The surface covered by this binder was built mostly from loops and short stretches of strand on a bacterial FMN-binding domain-containing protein. One loop presented two arginines, a tryptophan and an aspartate. Beside it, two valines and a phenylalanine flanked a polar turn, with a helix bordering the site. The binder was a helical miniprotein of 66 residues. All structures and outcomes described here were computed, not measured.

Target sequence: MHDPASYWAHYLVPVAVAVAAPLAQANDFLTIPQAQQALFPAARTFAERPLALSDDQRSAIANAAGVRQRWDVQKIWRAEKDGQLLGWFVVDDVVGKHEFITYAAALSPDGRVLGIEVLSYRETHGGQIREAEWRKHFVGKKLGDTFKLDEDVPNISGATLSCRNVLDGVKRLLVIQKLYLPNA

Starting binder sequence: MDAFDRLDSYEQFFIRRYLRGRARGTAPDDFREWYALNASGIGLADPAQLDLYEAIVEQMLRERRQ

Structure prediction before any mutation:
């Protein structure tokens, strides 16, 4: 049986809002500006470019990605420096077993992952997806890669669904970028 | 294999959330009312899919109490 200390540690993490400086504890509430700064440190501005998707566009994404596009608006920012496109900052929700997982992906103009950040994670297991050691496996990924757990990105025992859905989510965002986001 | 097991992970996720809310007394009896308030980020399901979800939910609620 689980001891109370194990449950207690999981439930008490989310409140530490008094995060001093850049050593912010990765709790359920990494903010969008914090993720933007982490993923695009060279950007001067982030221009909000939400993408409203028609049913036909969502079908096209699903056909190309092999996973359904369930959101009819994708939250997207254009990361810029001196008018130049540095890339696309995209916020996405996927599901774990019981809770939403909110993450951001930084996509280069030529369709590669620059990195991901986990903004919210409330599952009992798999919190390691917030750690740089797990997230580093996404750097450089592009369409045409395998996108399989334990080939491209390691699985986390007890959190296979969370890992798979983030991995599939990132693939889907690369498809959105290829089909609908400019490269300049 | 029943209809629930044939759903994808997102569909199963939302049905589990609704059932959890029903058990806790925080979700309304009307699944469609709950879906409209709680699934805004999914986009609109077509009417046939909503009918299917509602039928599965009703069956699962009967099974849990009966």
């Amino acid at each position: 049986m689980h001891d109370p200390a194990s449950y207690w540690a999981h439930y008490l993490v989310p409140v530490a809002v008094a995060v001093a400086a850049p050593l912010a504890q990765a709790n359920d509430f990494l903010t969008i500006p914090q993720a933007q700064q982490a993923l695009f440190p060279a950007a001067r501005t982030f221009a909000e470019r939400p993408l409203a998707l028609s049913d036909d566009q969502r079908s096209a994404i699903a056909n190309a990605a092999g996973v359904r596009q369930r959101w009819d608006v994708q939250k997207i920012w254009r990361a810029e420096k001196d008018g130049q496109l540095l890339g696309w900052f995209v916020v996405d929700d996927v599901v774990g077993k019981h809770e939403f997982i909110t993450y951001a992906a930084a996509l280069s103009p030529d369709g590669r992952v620059l990195g991901i950040e986990v903004l919210s994670y409330r599952e009992t297991h798999g919190g390691q997806i917030r750690e740089a050691e797990w997230r580093k496996h996404f750097v450089g990924k592009k369409l045409g890669d395998t996108f399989k757990l334990d080939e491209d990105v390691p699985n986390i025992s007890g959190a296979t669904l969370s890992c798979r859905n983030v991995l599939d989510g990132v693939k889907r965002l690369l498809v959105i970028q290829k089909l609908y986001l400019p490269n300049a | 294999m029943d209809a629930f097991d044939r759903l994808d992970s997102y569909e199963q996720f939302f049905i589990r959330r609704y059932l959890r809310g029903r058990a806790r007394g925080t979700a309304p009896d009307d699944f469609r009312e709950w879906y409209a308030l709680n699934a805004s980020g999914i986009g609109l399901a077509d009417p046939a899919q909503l009918d299917l979800y509602e039928a599965i939910v009703e069956q699962m609620l009967r099974e849990r109490r009966q």

At the start, the binder's first helix supplied most of the contacts. Its Y10, F13 and F14 lay along the target's V94 to F100 segment, while its R17 and R20 paired with target E99. Binder D8 and E11 formed salt bridges with target R70 and R68, respectively, and a binder loop containing I42 and G43 made backbone hydrogen bonds with target W71 and R70. Each mutant was made from the best design so far, called the template, and compared with it.

The substitution Q49E altered a glutamine in the binder's third helix that had no lasting contact with the target. The calculation was essentially indifferent to it, and the template was kept. The new glutamate formed a salt bridge with target R68. An exposed ion pair may gain little more than it loses in hydration, which could explain why the added contact brought no clear benefit in this setting.

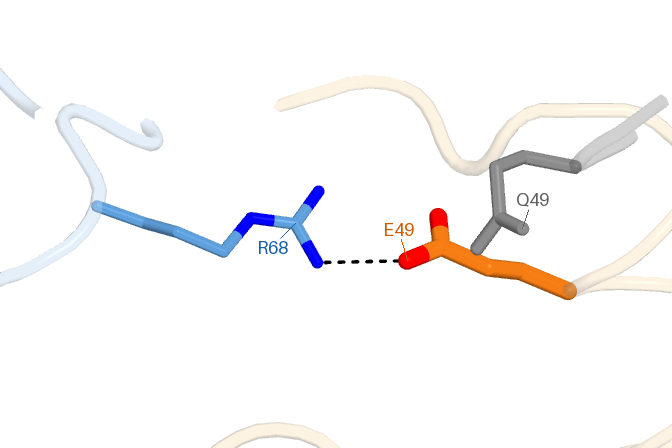
Q49E is shown near target R68, with the old side chain in gray, the new one in orange and the target in blue. Dashes in these pictures mark polar contacts in a single prediction; the description keeps to bonds found in a majority of the models.

I42M replaced the loop isoleucine that rested against target R70 and W71 and shared a backbone hydrogen bond with W71. This mutant was favored by the calculation and became the template. The binder shifted, leaving M42 without a steady partner, and it lost both the packing of its F14 against target F100 and the hydrogen bond from its R20 to the backbone of target H98. These contacts do not explain the gain, although an unbranched, flexible side chain may have let the loop settle more easily.

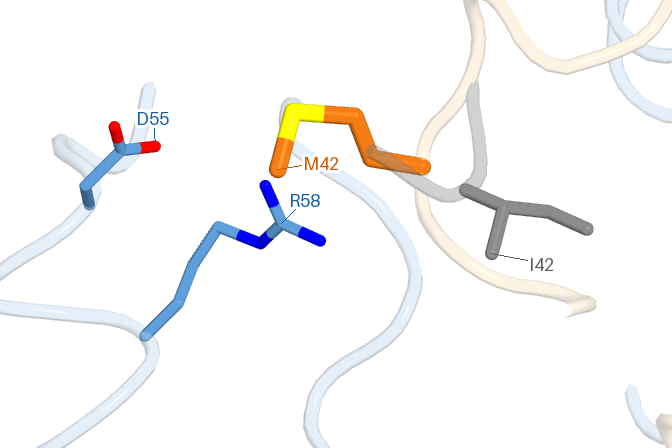
I42M is shown with target D55 and R58, the old binder laid onto the new pose.

In the first helix, F13W enlarged a ring that lay against target V95, H98, E99 and F100. The calculation disfavored the substitution, and it was dropped. No reliable placement of the binder emerged, so the tryptophan's contacts could not be assigned. The indole was possibly too large for the space beside the target's turn.

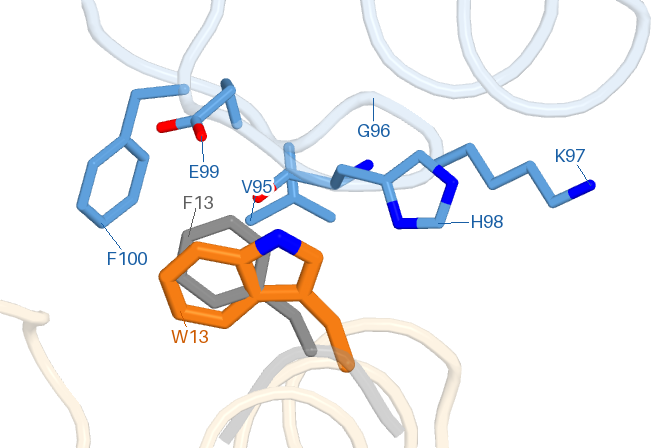
F13W is shown against the target segment from V95 to F100.

S40K/L44F/R64L combined two loop substitutions with one in the third helix. Binder S40 and R64 had no regular partners on the target, and L44 only grazed target R70, W71, V95 and F100. The combination was favored, and all three substitutions entered the template. In a shifted pose, K40 formed a salt bridge with target D72 and F44 lay against target R70, while L64 made no persistent contact. An aromatic face suits the flat, charged end of an arginine, so either loop substitution could have helped, but neither was tested alone.

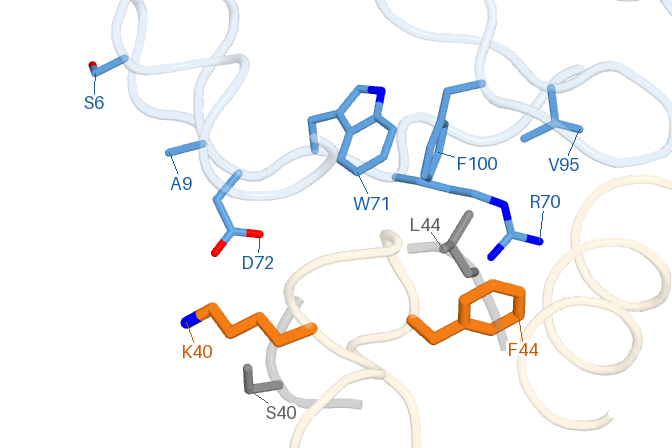
L44F and S40K are shown among target residues including R70, W71, D72, V95 and F100.

S9A/F44Y removed one hydroxyl group and added another. In the template, S9 touched target L161 and hydrogen-bonded to target N165, while F44 leaned on target R70. The pair was strongly disfavored by the calculation. A9 merely brushed target V95 and L161, and Y44 found no stable partner. The binder moved and picked up contacts through its F14, R17 and G41, but its K40 parted from target D72 and its M42 from target F100. The missing serine hydrogen bond and the more polar ring at position 44 were both plausible causes.

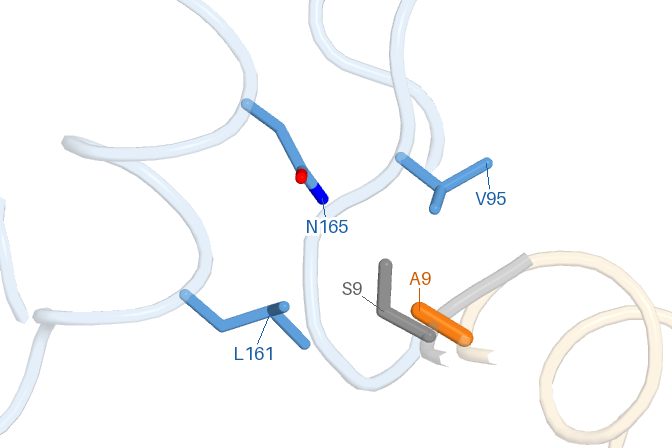
S9A is shown beside target V95, L161 and N165.

Two aromatic residues of the first helix changed in Y10E/F13H. Y10 had covered target R70, V94 and V95, and F13 had nestled against V95, H98, E99 and F100. The calculation disfavored this mutant by a wide margin. It yielded no dependable pose from which to read new contacts. Although glutamate can pair with arginine, a charged side chain and a smaller, polar ring were probably poor cover for the target's valines and phenylalanine.

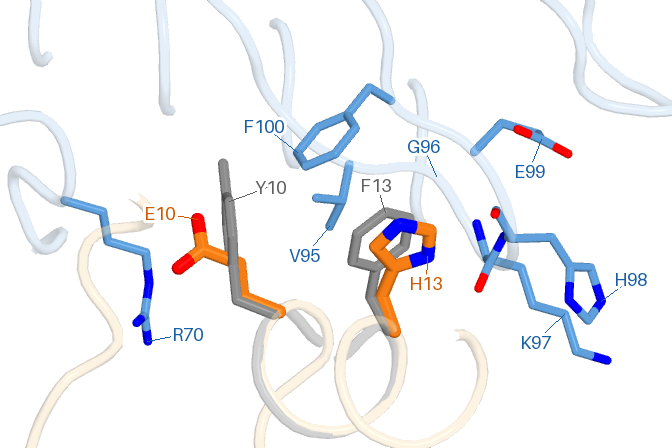
F13H and Y10E are shown with target R70 and V95 to F100, the mutant laid onto the template's pose.

S9P/D46S/M60H replaced the serine that met target L161 and N165, a loop aspartate at the fringe of target R68, and a third-helix methionine with no steady target contact. The result was heavily disfavored, and the binder could not be placed with confidence. Proline is often tolerated at the start of a helix, but like alanine it has no hydroxyl to offer N165. Removing a negative charge near R68, or disturbing the binder's own packing at position 60, may also have contributed.

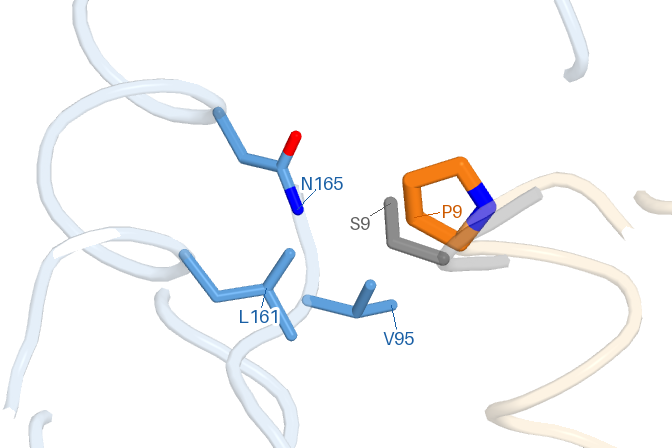
S9P is shown with target V95, L161 and N165, the mutant laid onto the template's pose.

F13Y/R16Q/K40E affected both the first helix and the loop. Binder F13 sat against target V95 and H98 to F100, R16 touched target K97 despite their like charges, and K40 paired with target D72. Together these substitutions were strongly disfavored, and the pose became uncertain. Any relief of repulsion at K97 was presumably outweighed by the hydroxyl added at position 13, by an acid placed near D72, or by both.

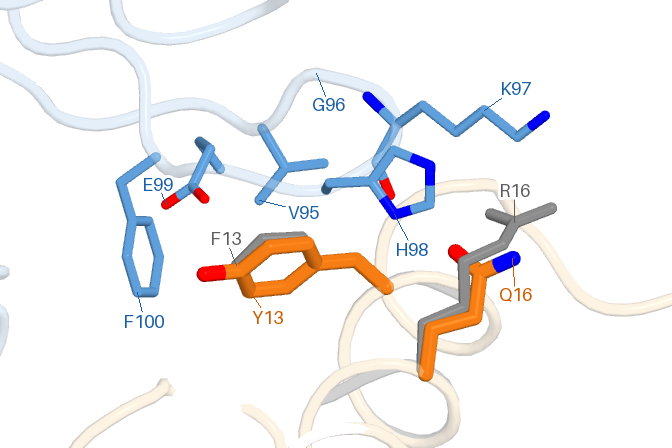
F13Y and R16Q are shown with target V95 to F100, the mutant laid onto the template's pose.

F13Y was then made alone, adding only a hydroxyl to the ring that contacted target V95, H98, E99 and F100. The calculation strongly disfavored it and again gave no trustworthy pose. This substitution was therefore sufficient for a large predicted loss, which left the effects of R16Q and K40E unresolved. Taken with the tryptophan and histidine mutants, it suggested a site closely matched to the size and nonpolar edge of a phenyl ring.

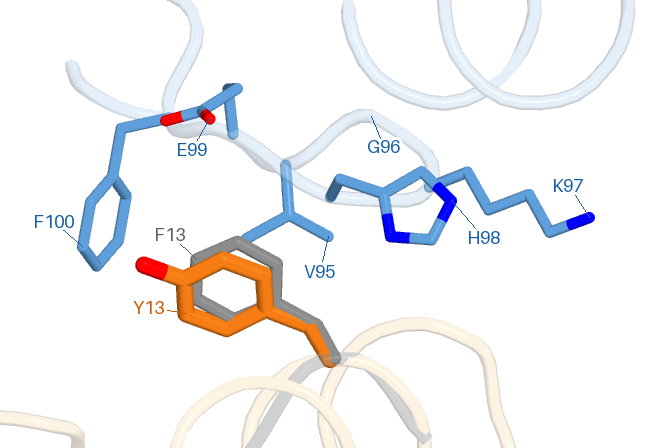
F13Y alone is shown with target V95 to F100, the mutant laid onto the template's pose.

G43M added a side chain to the loop glycine whose backbone hydrogen-bonded to target R70. This mutant was disfavored. The methionine reached target R58, R70 and D72, but the binder shifted, breaking the salt bridge from its K40 to D72 and lifting its F44 off R70. The new packing apparently did not repay the disturbance to its neighbors.

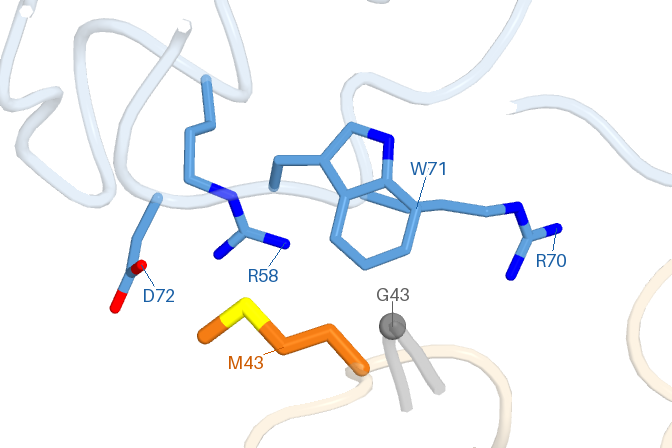
G43M is shown among target R58, R70, W71 and D72.

G43Q put a polar side chain on the same glycine, the backbone partner of target R70. The calculation disfavored this version as well. Glutamine hydrogen-bonded to target R58 and D72 and lay along R58. In the altered pose, binder M42 gained contact with target R70 and W71, and binder R17 bonded to the backbone of target H98. Yet the same K40 and F44 contacts disappeared, suggesting that a long side chain here displaced the loop whatever its polarity.

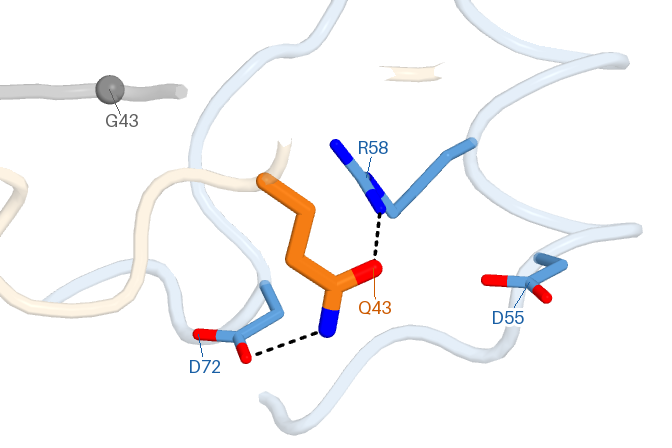
G43Q is shown with target D55, R58 and D72, the old binder laid onto the new pose.

S9T/Y10F/R16M lay entirely within the first helix, where S9 met target L161 and N165, Y10 covered target R70, V94 and V95, and R16 adjoined target K97. By a large margin, the mutant was disfavored. T9 kept the contact with L161 but not the hydrogen bond to N165, and F10 exchanged V94 for F100. M16 turned to W8, Y11 and L12 near the target's amino terminus, and the binder's third helix also engaged that tryptophan. Salt bridges from binder R20 to target E99 and from binder K40 to target D72 were lost. The binder seemed to have been drawn toward another hydrophobic patch, though no single substitution could be blamed.

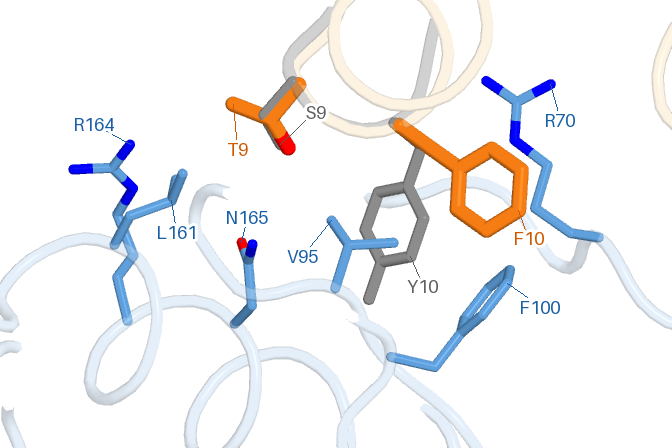
Y10F and S9T are shown with target R70, V95, F100, L161, R164 and N165, the old binder laid onto the new pose.

Y35L/Q49E joined a second-helix substitution to the glutamate tried earlier. Neither Y35 nor Q49 had a persistent contact with the target. The calculation strongly favored this mutant, which became the template. E49 again paired with target R68, whereas L35 had no steady partner. As the pose adjusted, binder E11 bridged to both R68 and R70, and binder R20 traded its salt bridge with target E99 for a hydrogen bond to target H98. The charge of binder R16 no longer crowded target K97, and binder S9 drew away from target L161. Better charge matching was a likely source of the gain. Since Q49E alone had been neutral on the starting design, the benefit probably depended on Y35L or on the substitutions adopted in between.

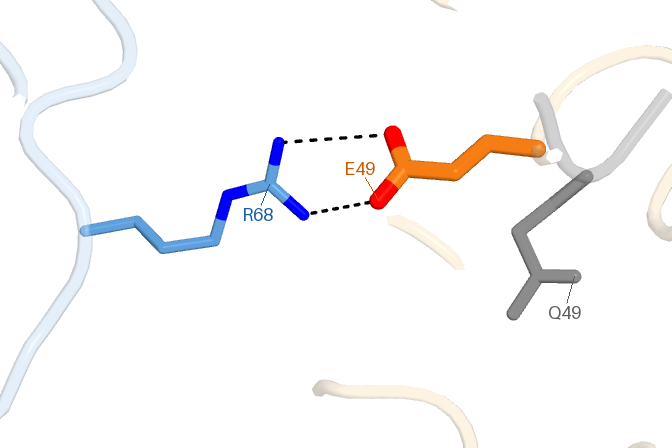
Q49E, as part of Y35L/Q49E, is shown near target R68.

E11H/G41A changed the glutamate that bridged target R68 and R70, along with a loop glycine whose backbone bonded to that of target D72. This pair was heavily disfavored by the calculation. H11 only skimmed the two arginines, and A41 made glancing contacts around the target loop. The binder moved, restoring the contact of its S9 with target L161 and switching the backbone bond of its G43 from R70 to R68, while its F44 and E49 lost their arginine partners. Loss of the negative charge and a methyl group in a close-fitting loop could each have been responsible.

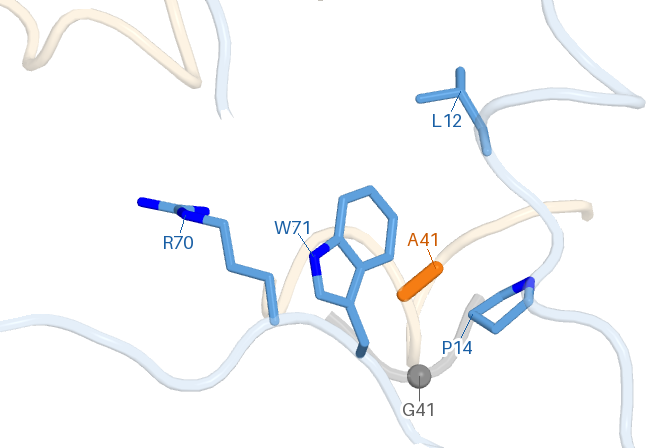
G41A is shown with target L12, P14, R70 and W71, the old binder laid onto the new pose.

M42F/F44I moved the loop's aromatic ring from one position to another. In this template, M42 rested on target R70, W71 and F100, and F44 on R70. The calculation strongly disfavored the exchange. F42 retained W71 and F100 but not R70, and I44 held no steady contact. Both side chains had thus left the arginine, which probably accounted for the predicted loss, though their shares could not be separated.

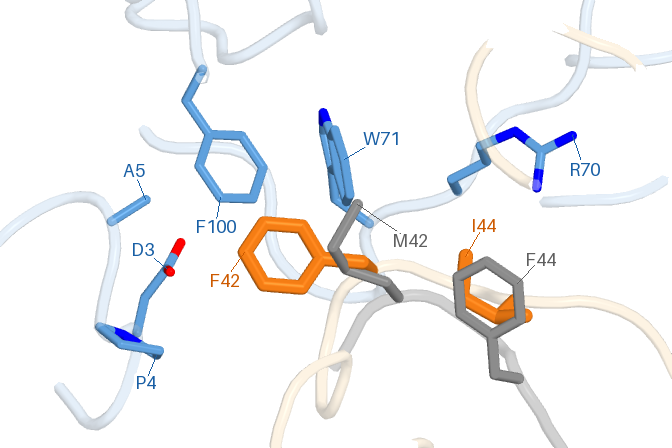
M42F and F44I are shown with target residues including R70, W71 and F100.

The best design overall was the template established by Y35L/Q49E. It carried Y35L/S40K/I42M/L44F/Q49E/R64L, was strongly favored over the starting design, and had a confidently predicted interface.

Final binder sequence: MDAFDRLDSYEQFFIRRYLRGRARGTAPDDFREWLALNAKGMGFADPAELDLYEAIVEQMLRELRQ

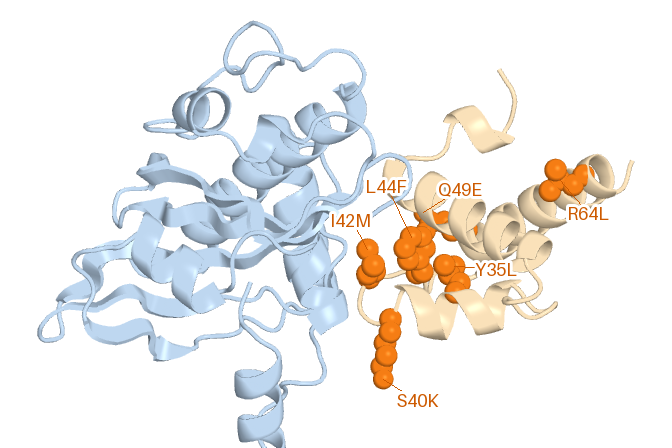
The final complex is shown with the target in pale blue, the binder in pale orange and the side chains that differ from the start as orange spheres.

Against this target, the predictions favored a first helix with phenylalanine at position 13 against target V95 and H98 to F100, supported by binder Y10 over target R70, V94 and V95 and by binder F14 on target F100. Serine at position 9 supplied a hydrogen bond to target N165, and every mutant that replaced S9 or Y10 was disfavored, although each carried other substitutions. Binder arginines 16, 17 and 20 lined the target's K97 to E99 turn, while acids at binder positions 8, 11 and 49 complemented target R68 and R70.

In the binder's loop, the favored arrangement had glycines at 41 and 43 for backbone pairing with target D72 and R70, a flexible methionine at 42, and phenylalanine at 44 against R70. Binder L35, K40 and L64 belonged to favored combinations but had no steady target contacts in the final model, so their individual value remained open. The predictions argued against a larger or more polar ring at position 13 and against long side chains at 43. Less directly, they warned against removing the acid at 11, replacing the glycine at 41, or changing the loop in ways that took its packing away from target R70.